Scientist: The binder covers a sheet of strands and adjoining loops on an archaeal type III secretion system chaperone.

The target is MLNGEGEICLLIDKVASLLDEAGLKYVRQKDAIVMHWETDYFNDLTVVVLTSPDEKWLFMVAWLANVSEIPEESRLSLFYMLLKENFRQNGIKYGVDNDDTLFVSVETADTDLTTEEIKRYVLHLVNACDKFVEITKGT

The starting minibinder is GKRALEADYNFDDEDDEEYNRLIKRLKKRAKELVELIEELLADEGADIRDIVDAQRAFRDTMLDKAKAISKKAQAKR

Modelled complex:
Amino acid sequence: MLNGEGEICLLIDKVASLLDEAGLKYVRQKDAIVMHWETDYFNDLTVVVLTSPDEKWLFMVAWLANVSEIPEESRLSLFYMLLKENFRQNGIKYGVDNDDTLFVSVETADTDLTTEEIKRYVLHLVNACDKFVEITKGT
Amino acid sequence: GKRALEADYNFDDEDDEEYNRLIKRLKKRAKELVELIEELLADEGADIRDIVDAQRAFRDTMLDKAKAISKKAQAKR
């Protein structure tokens, strides 16, 4: 129940406030946050941030490439290296969705977040996207 | 060398029946998951395998929603 005082009531609103405090640019679209990043390998990387209807989950996701874009002879090596990166990194995972699109995500039920934690999650996700490109070049 | 970029677009008001169906499905799957967890906590015969399946369905729908948003945003850029 929202009172008439305009207080922040939703987790996604809290995340937006934390991004504002961190000085990170984003747009609000639908009930989600969208960020665009210039990185070492991406001119305009799209990152989507959304929360679950029960307010208990925070997801940050970026899609990288469809498996069909990877030369068949490179796929086994790439997938193995990505699995190793999942072992090496904390709180971030590479995956393949039901459309065979490779993605990287942060998926957390820890909704008691600080500005520093939000910034860390976003930067880790963005760095993992660049790492994917570096790994791909090595295959 | 990494920086967040300015963006200036808006698709909040676009009528999108596929997106609306995703929202309804996500709410249903989230509710089903909560109900199963509540059954487990009340010792009312919830099967952990059903909870795992419901969690997977919920997560898949979260990703579907995120991807729909991502595609829309990329189209605006």
């Amino acid at each position: 129940m929202l009172n008439g005082e305009g207080e922040i009531c939703l987790l996604i609103d809290k995340v937006a406030s934390l991004l504002d405090e961190a000085g990170l640019k984003y747009v609000r679209q639908k009930d989600a946050i969208v960020m665009h990043w210039e990185t070492d390998y991406f001119n305009d990387l799209t990152v989507v941030v959304l929360t679950s209807p029960d307010e208990k989950w925070l997801f940050m996701v970026a899609w990288l490439a469809n498996v069909s874009e990877i030369p068949e002879e490179s796929r086994l090596s790439l997938f193995y290296m990505l699995l190793k990166e999942n072992f090496r990194q904390n709180g971030i995972k590479y995956g393949v969705d039901n459309d065979d699109t490779l993605f990287v995500s942060v998926e957390t039920a820890d909704t008691d977040l600080t500005t520093e934690e939000i910034k860390r999650y976003v930067l880790h996700l963005v760095n993992a996207c660049d790492k994917f490109v570096e790994i791909t070049k090595g295959t | 060398g990494k920086r967040a970029l300015e963006a200036d677009y808006n698709f909040d008001d676009e009528d999108d029946e596929e997106y609306n169906r995703l929202i309804k499905r996500l709410k249903k799957r989230a509710k089903e998951l909560v109900e199963l967890i509540e059954e487990l906590l009340a010792d009312e015969g919830a099967d952990i395998r059903d909870i795992v399946d419901a969690q997977r369905a919920f997560r898949d729908t979260m990703l579907d929603k995120a991807k729909a948003i991502s595609k829309k945003a990329q189209a605006k850029r």

Colleague: Its leading loop and two helices meet that surface. All structures and outcomes here are model predictions, untested by experiment.

Scientist: What about E to D at position 6 and A to S at position 66? Loop residue E6 touches target K25; A66, in helix 2, meets target V48 and W63.

Colleague: Predicted affinity increases, making this the running best. D6 only grazes K25, while S66 contacts target V48, L50 and V61 and hydrogen-bonds to W63. A small hydroxyl plausibly suits that spot, though neither swap is isolated.

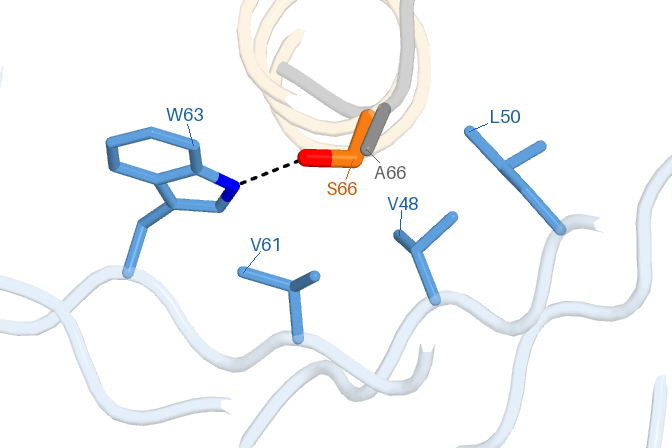
A to S at position 66 beside target V48, L50, V61 and W63, with the old side chain gray, the new orange and the target blue. Each close-up shows one of several predicted models, with close polar atoms joined by dashes; a bond that most other predictions lack is treated as absent in the text.

Scientist: Next, in helix 2, F to E at position 58 and S to A at position 70? F58 rests against target S52 and F59; S70 skims target T46, V48 and W63.

Colleague: The pair scores far below the running best. A70 is equally peripheral, but E58 trades aromatic packing for a negative charge near target D54, the likelier cause.

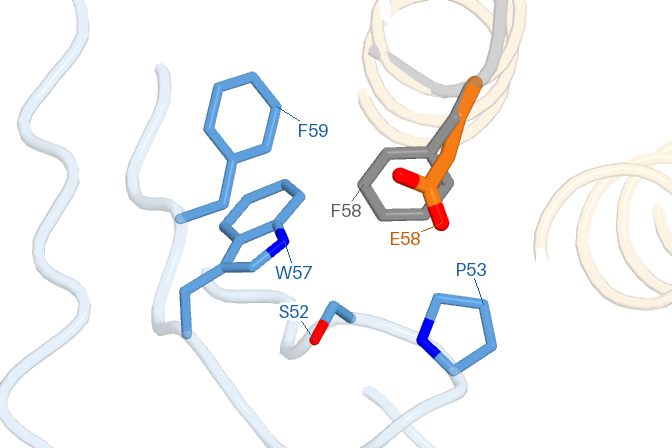
F to E at position 58, with target S52, P53, W57 and F59.

Scientist: In the leading loop, K to Y at position 2 and A to P at position 7? K2 touches target W37, T39, V126 and N127 and forms salt bridges with D40 and D130. A7 touches target H36.

Colleague: This is predicted to be harmless, but is not kept. Y2 retains the packing and hydrogen-bonds to N127 and D130, perhaps offsetting the lost bridges. P7 meets target Y26 and V27.

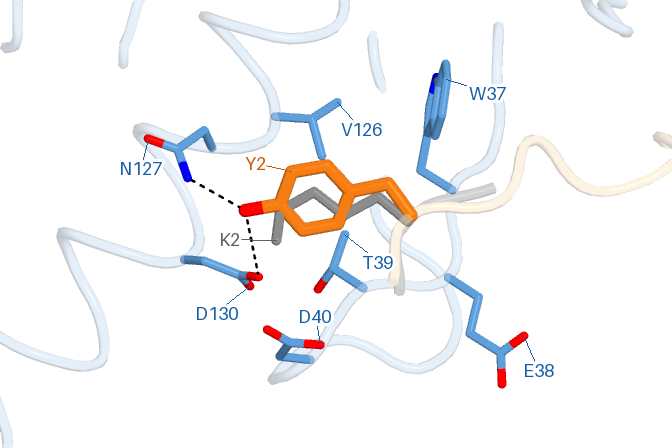
K to Y at position 2, with target W37, T39, D40 and D130 among its neighbors.

Scientist: And S to P at position 66 with Q to N at position 74? S66 bonds to target W63; Q74, further along helix 2, brushes target T46.

Colleague: Predicted affinity decreases sharply. The binder cannot be placed reliably, so its contacts are unknown. Proline lacks a backbone NH and may disrupt the helix.

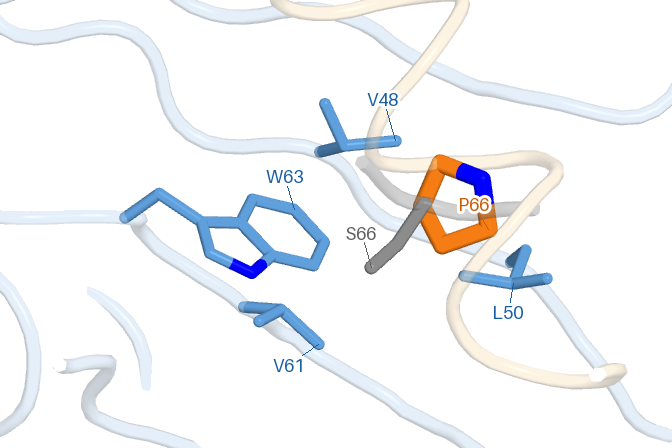
S to P at position 66, with target V48, L50, V61 and W63.

Scientist: What of A to H at position 4 and Y to N at position 9? In the loop, A4 touches target W37; Y9 contacts target V27 and hydrogen-bonds to H36.

Colleague: Predicted affinity is about unchanged, so the running best stays. Neither new residue holds a lasting contact, and binder K2 loses several. The contacts don't explain this tolerance.

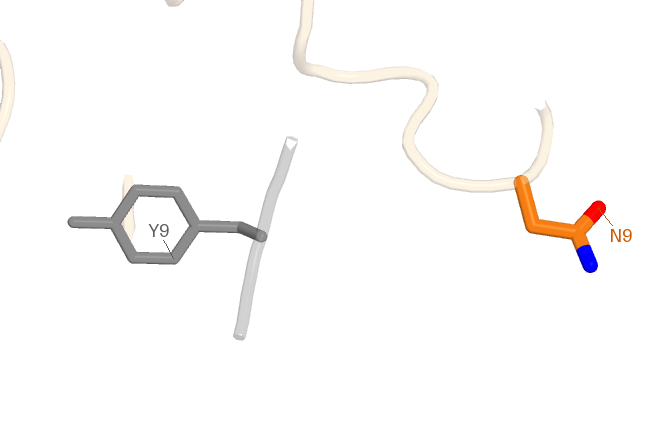
Y to N at position 9, with the old binder overlaid on the new pose and no target residue near enough to draw.

Scientist: Then D to E at position 13 and K to F at position 65? Loop residue D13 pairs with target K30; K65, in helix 2, pairs with target D31 and touches L50.

Colleague: Together they are predicted to impair binding. E13 loses its hold, and F65 touches D31 and L50 without balancing the charge. Either lost salt bridge could matter.

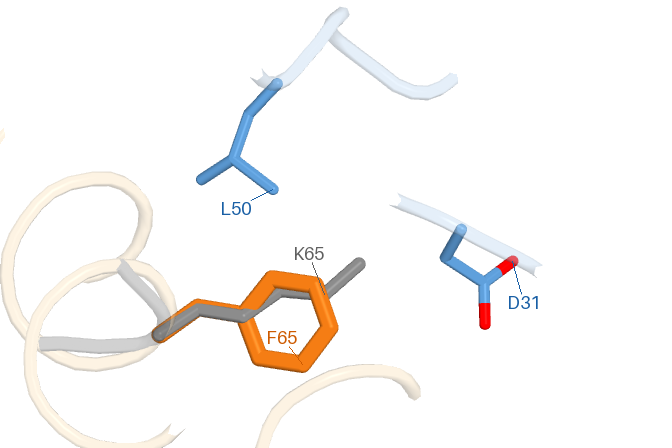
K to F at position 65, with target D31 and L50.

Scientist: How about R to W at position 3 and R to P at position 59? R3 has a backbone hydrogen bond and salt bridge with target E38. R59, in helix 2, pairs with target E107 near K93.

Colleague: That is predicted to be harmful. W3 keeps the backbone bond, but P59 makes no consistent contact. Both bridges vanish, and proline may strain the helix.

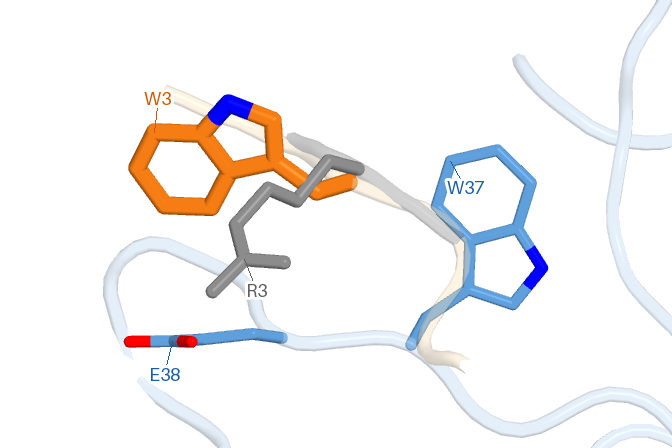
R to W at position 3, with target W37 and E38.

Scientist: Suppose R to T at position 59, by target E107, comes with R to A at position 77? That terminal arginine touches target H36 and pairs with D44.

Colleague: This scores below the running best. T59 contacts target F59 and A77 hardly reaches D44. Lost charge pairing is a likely reason.

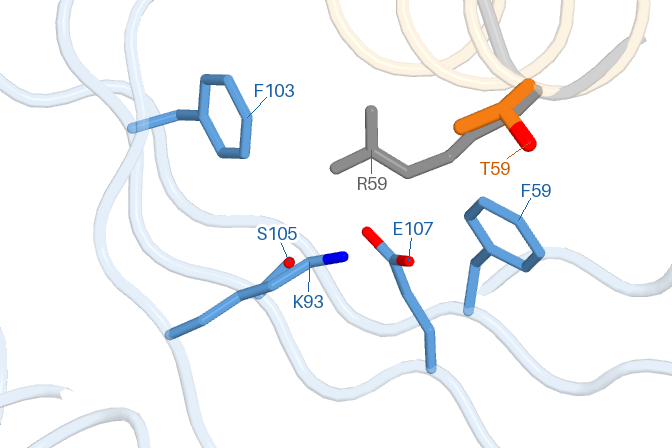
R to T at position 59, with target F59, K93, F103, S105 and E107.

Scientist: And S to A at position 66 with S to W at position 70? S66 bonds to target W63, which S70 only skims.

Colleague: Predicted affinity decreases. W70 contacts target T46, V48 and W63 and bonds to T46's backbone, while A66 touches L50 and W63 without a hydrogen bond. That loss, or tryptophan's bulk, may outweigh the gains.

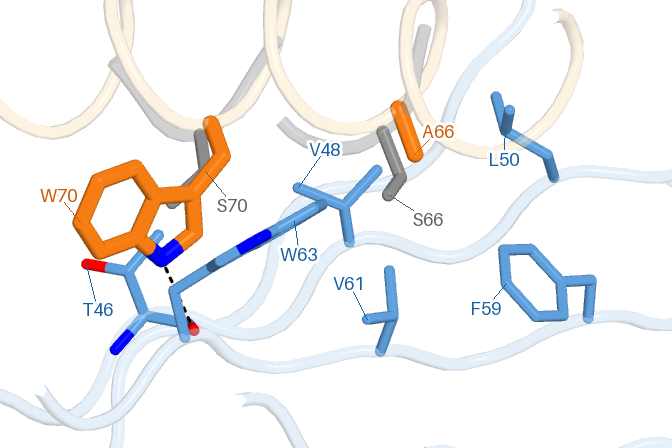
S to A at position 66 and S to W at position 70, with target T46, V48 and W63 among their neighbors.

Scientist: Next, G to A at position 1 and K to E at position 27? G1 grazes target E38, T39 and D40; K27, in helix 1, pairs with target D31.

Colleague: The pair scores level with the running best and is set aside. A1's backbone bonds to D40, while E27 puts like charges together at D31. The effects may be small or cancel.

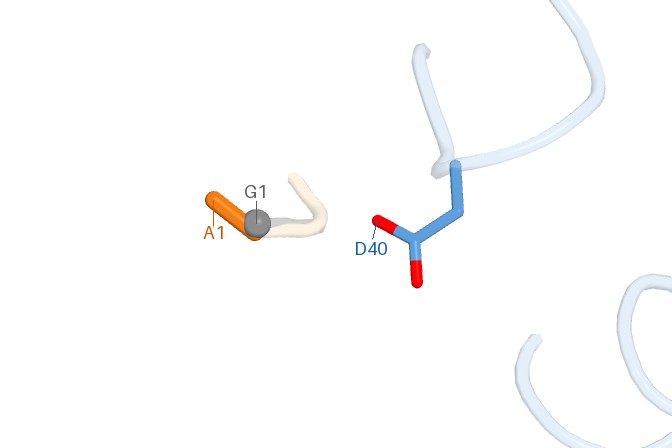
G to A at position 1, with target D40.

Scientist: What about K to H at position 2 and K to V at position 67? K2 bridges to target D40 and D130. K67, in helix 2, bridges to target D97 and D99, touches W63 and bonds to T101.

Colleague: They are predicted to impair binding. H2 hydrogen-bonds to D130, while V67 scarcely reaches D97. Since tyrosine is tolerated at position 2, I suspect the loss of K67.

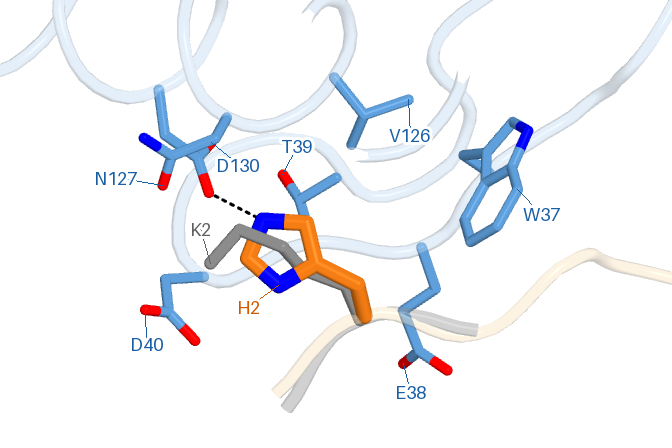
K to H at position 2, with target W37, T39, V126 and D130 among its neighbors.

Scientist: In helix 2, L to F at position 63 and I to M at position 69? L63 meets target V61, W63 and F103; I69 meets target V48 and L50.

Colleague: These are predicted to be harmless, and are not kept. F63 also reaches target F59, S105 and E107; M69 touches Q29, A32 and V48. Both sites seem to accept other hydrophobic shapes.

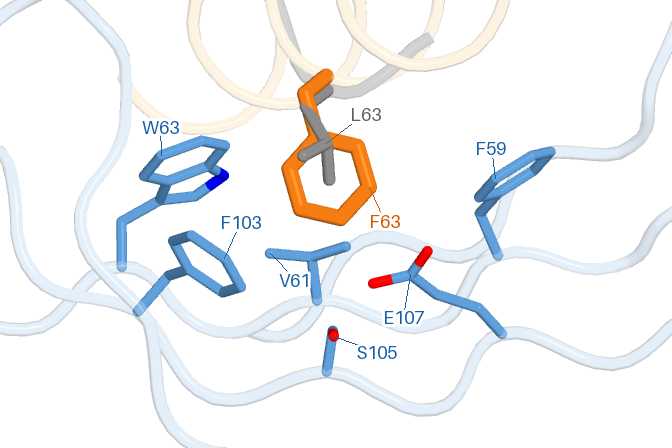
L to F at position 63, with target F59, V61, W63, F103, S105 and E107.

Scientist: Then F to L at position 11 and D to E at position 60? Loop residue F11 touches target Q29 and V34; D60, in helix 2, just brushes target N98.

Colleague: This step is predicted to be helpful and becomes the running best. L11 keeps only Q29, while E60 hydrogen-bonds to N98. Glutamate's extra reach may help, but the credit cannot be separated.

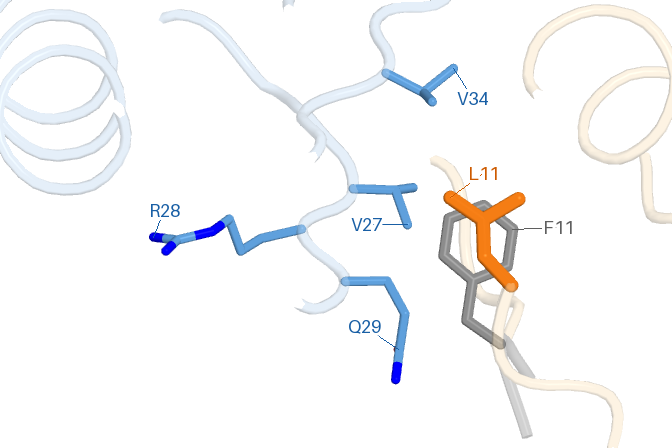
F to L at position 11, with target V27, R28, Q29 and V34.

Scientist: And L to Y at position 5 with S to Y at position 70? L5 lies along target H36, W37 and E38, backbone bonded to H36. S70 skims target T46, V48 and W63.

Colleague: Predicted affinity decreases. Y5 adds a hydrogen bond to target D44 and Y70 contacts T46 and W63, but binder E60 loses its bond to target N98. Bulky rings may shift the fit.

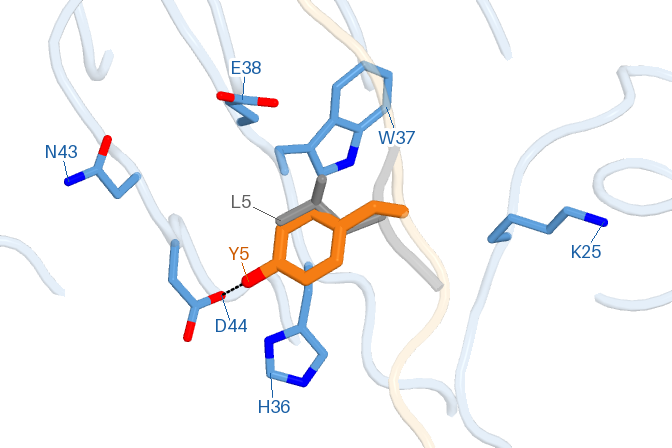
L to Y at position 5, with target H36, W37, E38 and D44 among its neighbors.

Scientist: What of A to L at position 4, against target W37, and R to E at position 59, paired with target E107?

Colleague: The result scores below the running best. L4 adds target L24, K25 and M35. E59 pairs with target K93 but faces E107's like charge. All three replacements of R59 lose the E107 bridge, suggesting it matters, though none comes alone.

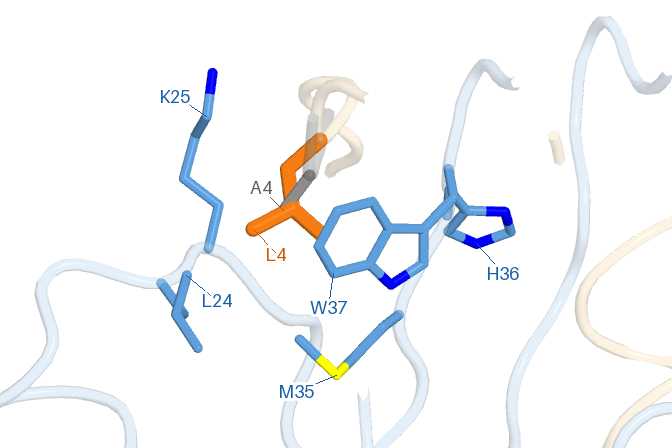
A to L at position 4, with target L24, K25, M35, H36 and W37.

Scientist: How about L to K at position 5 and Y to Q at position 9? Both loop residues touch target H36, and Y9 also meets V27.

Colleague: That is predicted to be harmful. K5 keeps the backbone bond, pairs with target D44 and bonds to N43's backbone; Q9 retains only V27. Since asparagine is tolerated at position 9, losing leucine may be the cost.

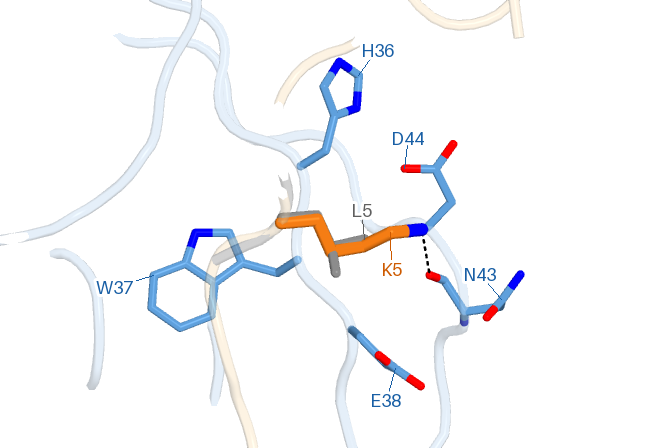
L to K at position 5, with target H36, W37, E38, N43 and D44.

Scientist: Which design is best overall?

Colleague: The one carrying D6, L11, E60 and S66. It scores above the start, with a confidently predicted interface.

Its sequence is GKRALDADYNLDDEDDEEYNRLIKRLKKRAKELVELIEELLADEGADIRDIVDAQRAFRETMLDKSKAISKKAQAKR

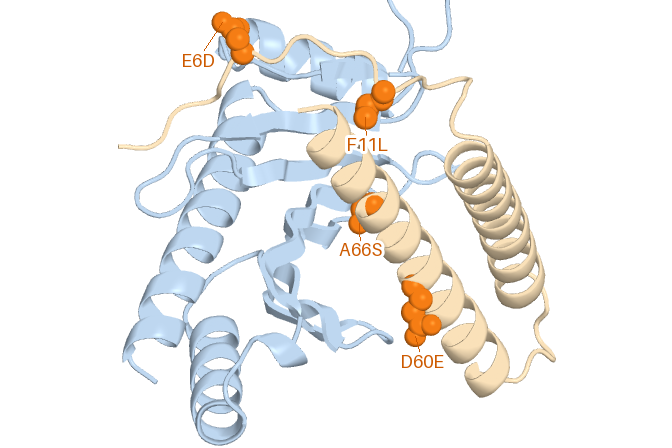
The final complex, with the target pale blue, the binder pale orange and side chains differing from the start as orange spheres.

Scientist: So what does this target want?

Colleague: Judging from paired swaps, the predictions favor a hydrophobic helix face, with binder F58, M62, L63 and I69 over the sheet and a small S66 bonding to target W63. Around it, they favor binder R59, K65, K67 and R77 opposite target E107, D31, D97/D99 and D44, and E60 reaching N98. In the loop, binder R3 and L5 make backbone bonds to target E38 and H36, with leucine preferred at position 5. They disfavor proline in helix 2, acid at positions 58 and 59, and large aromatics at position 70.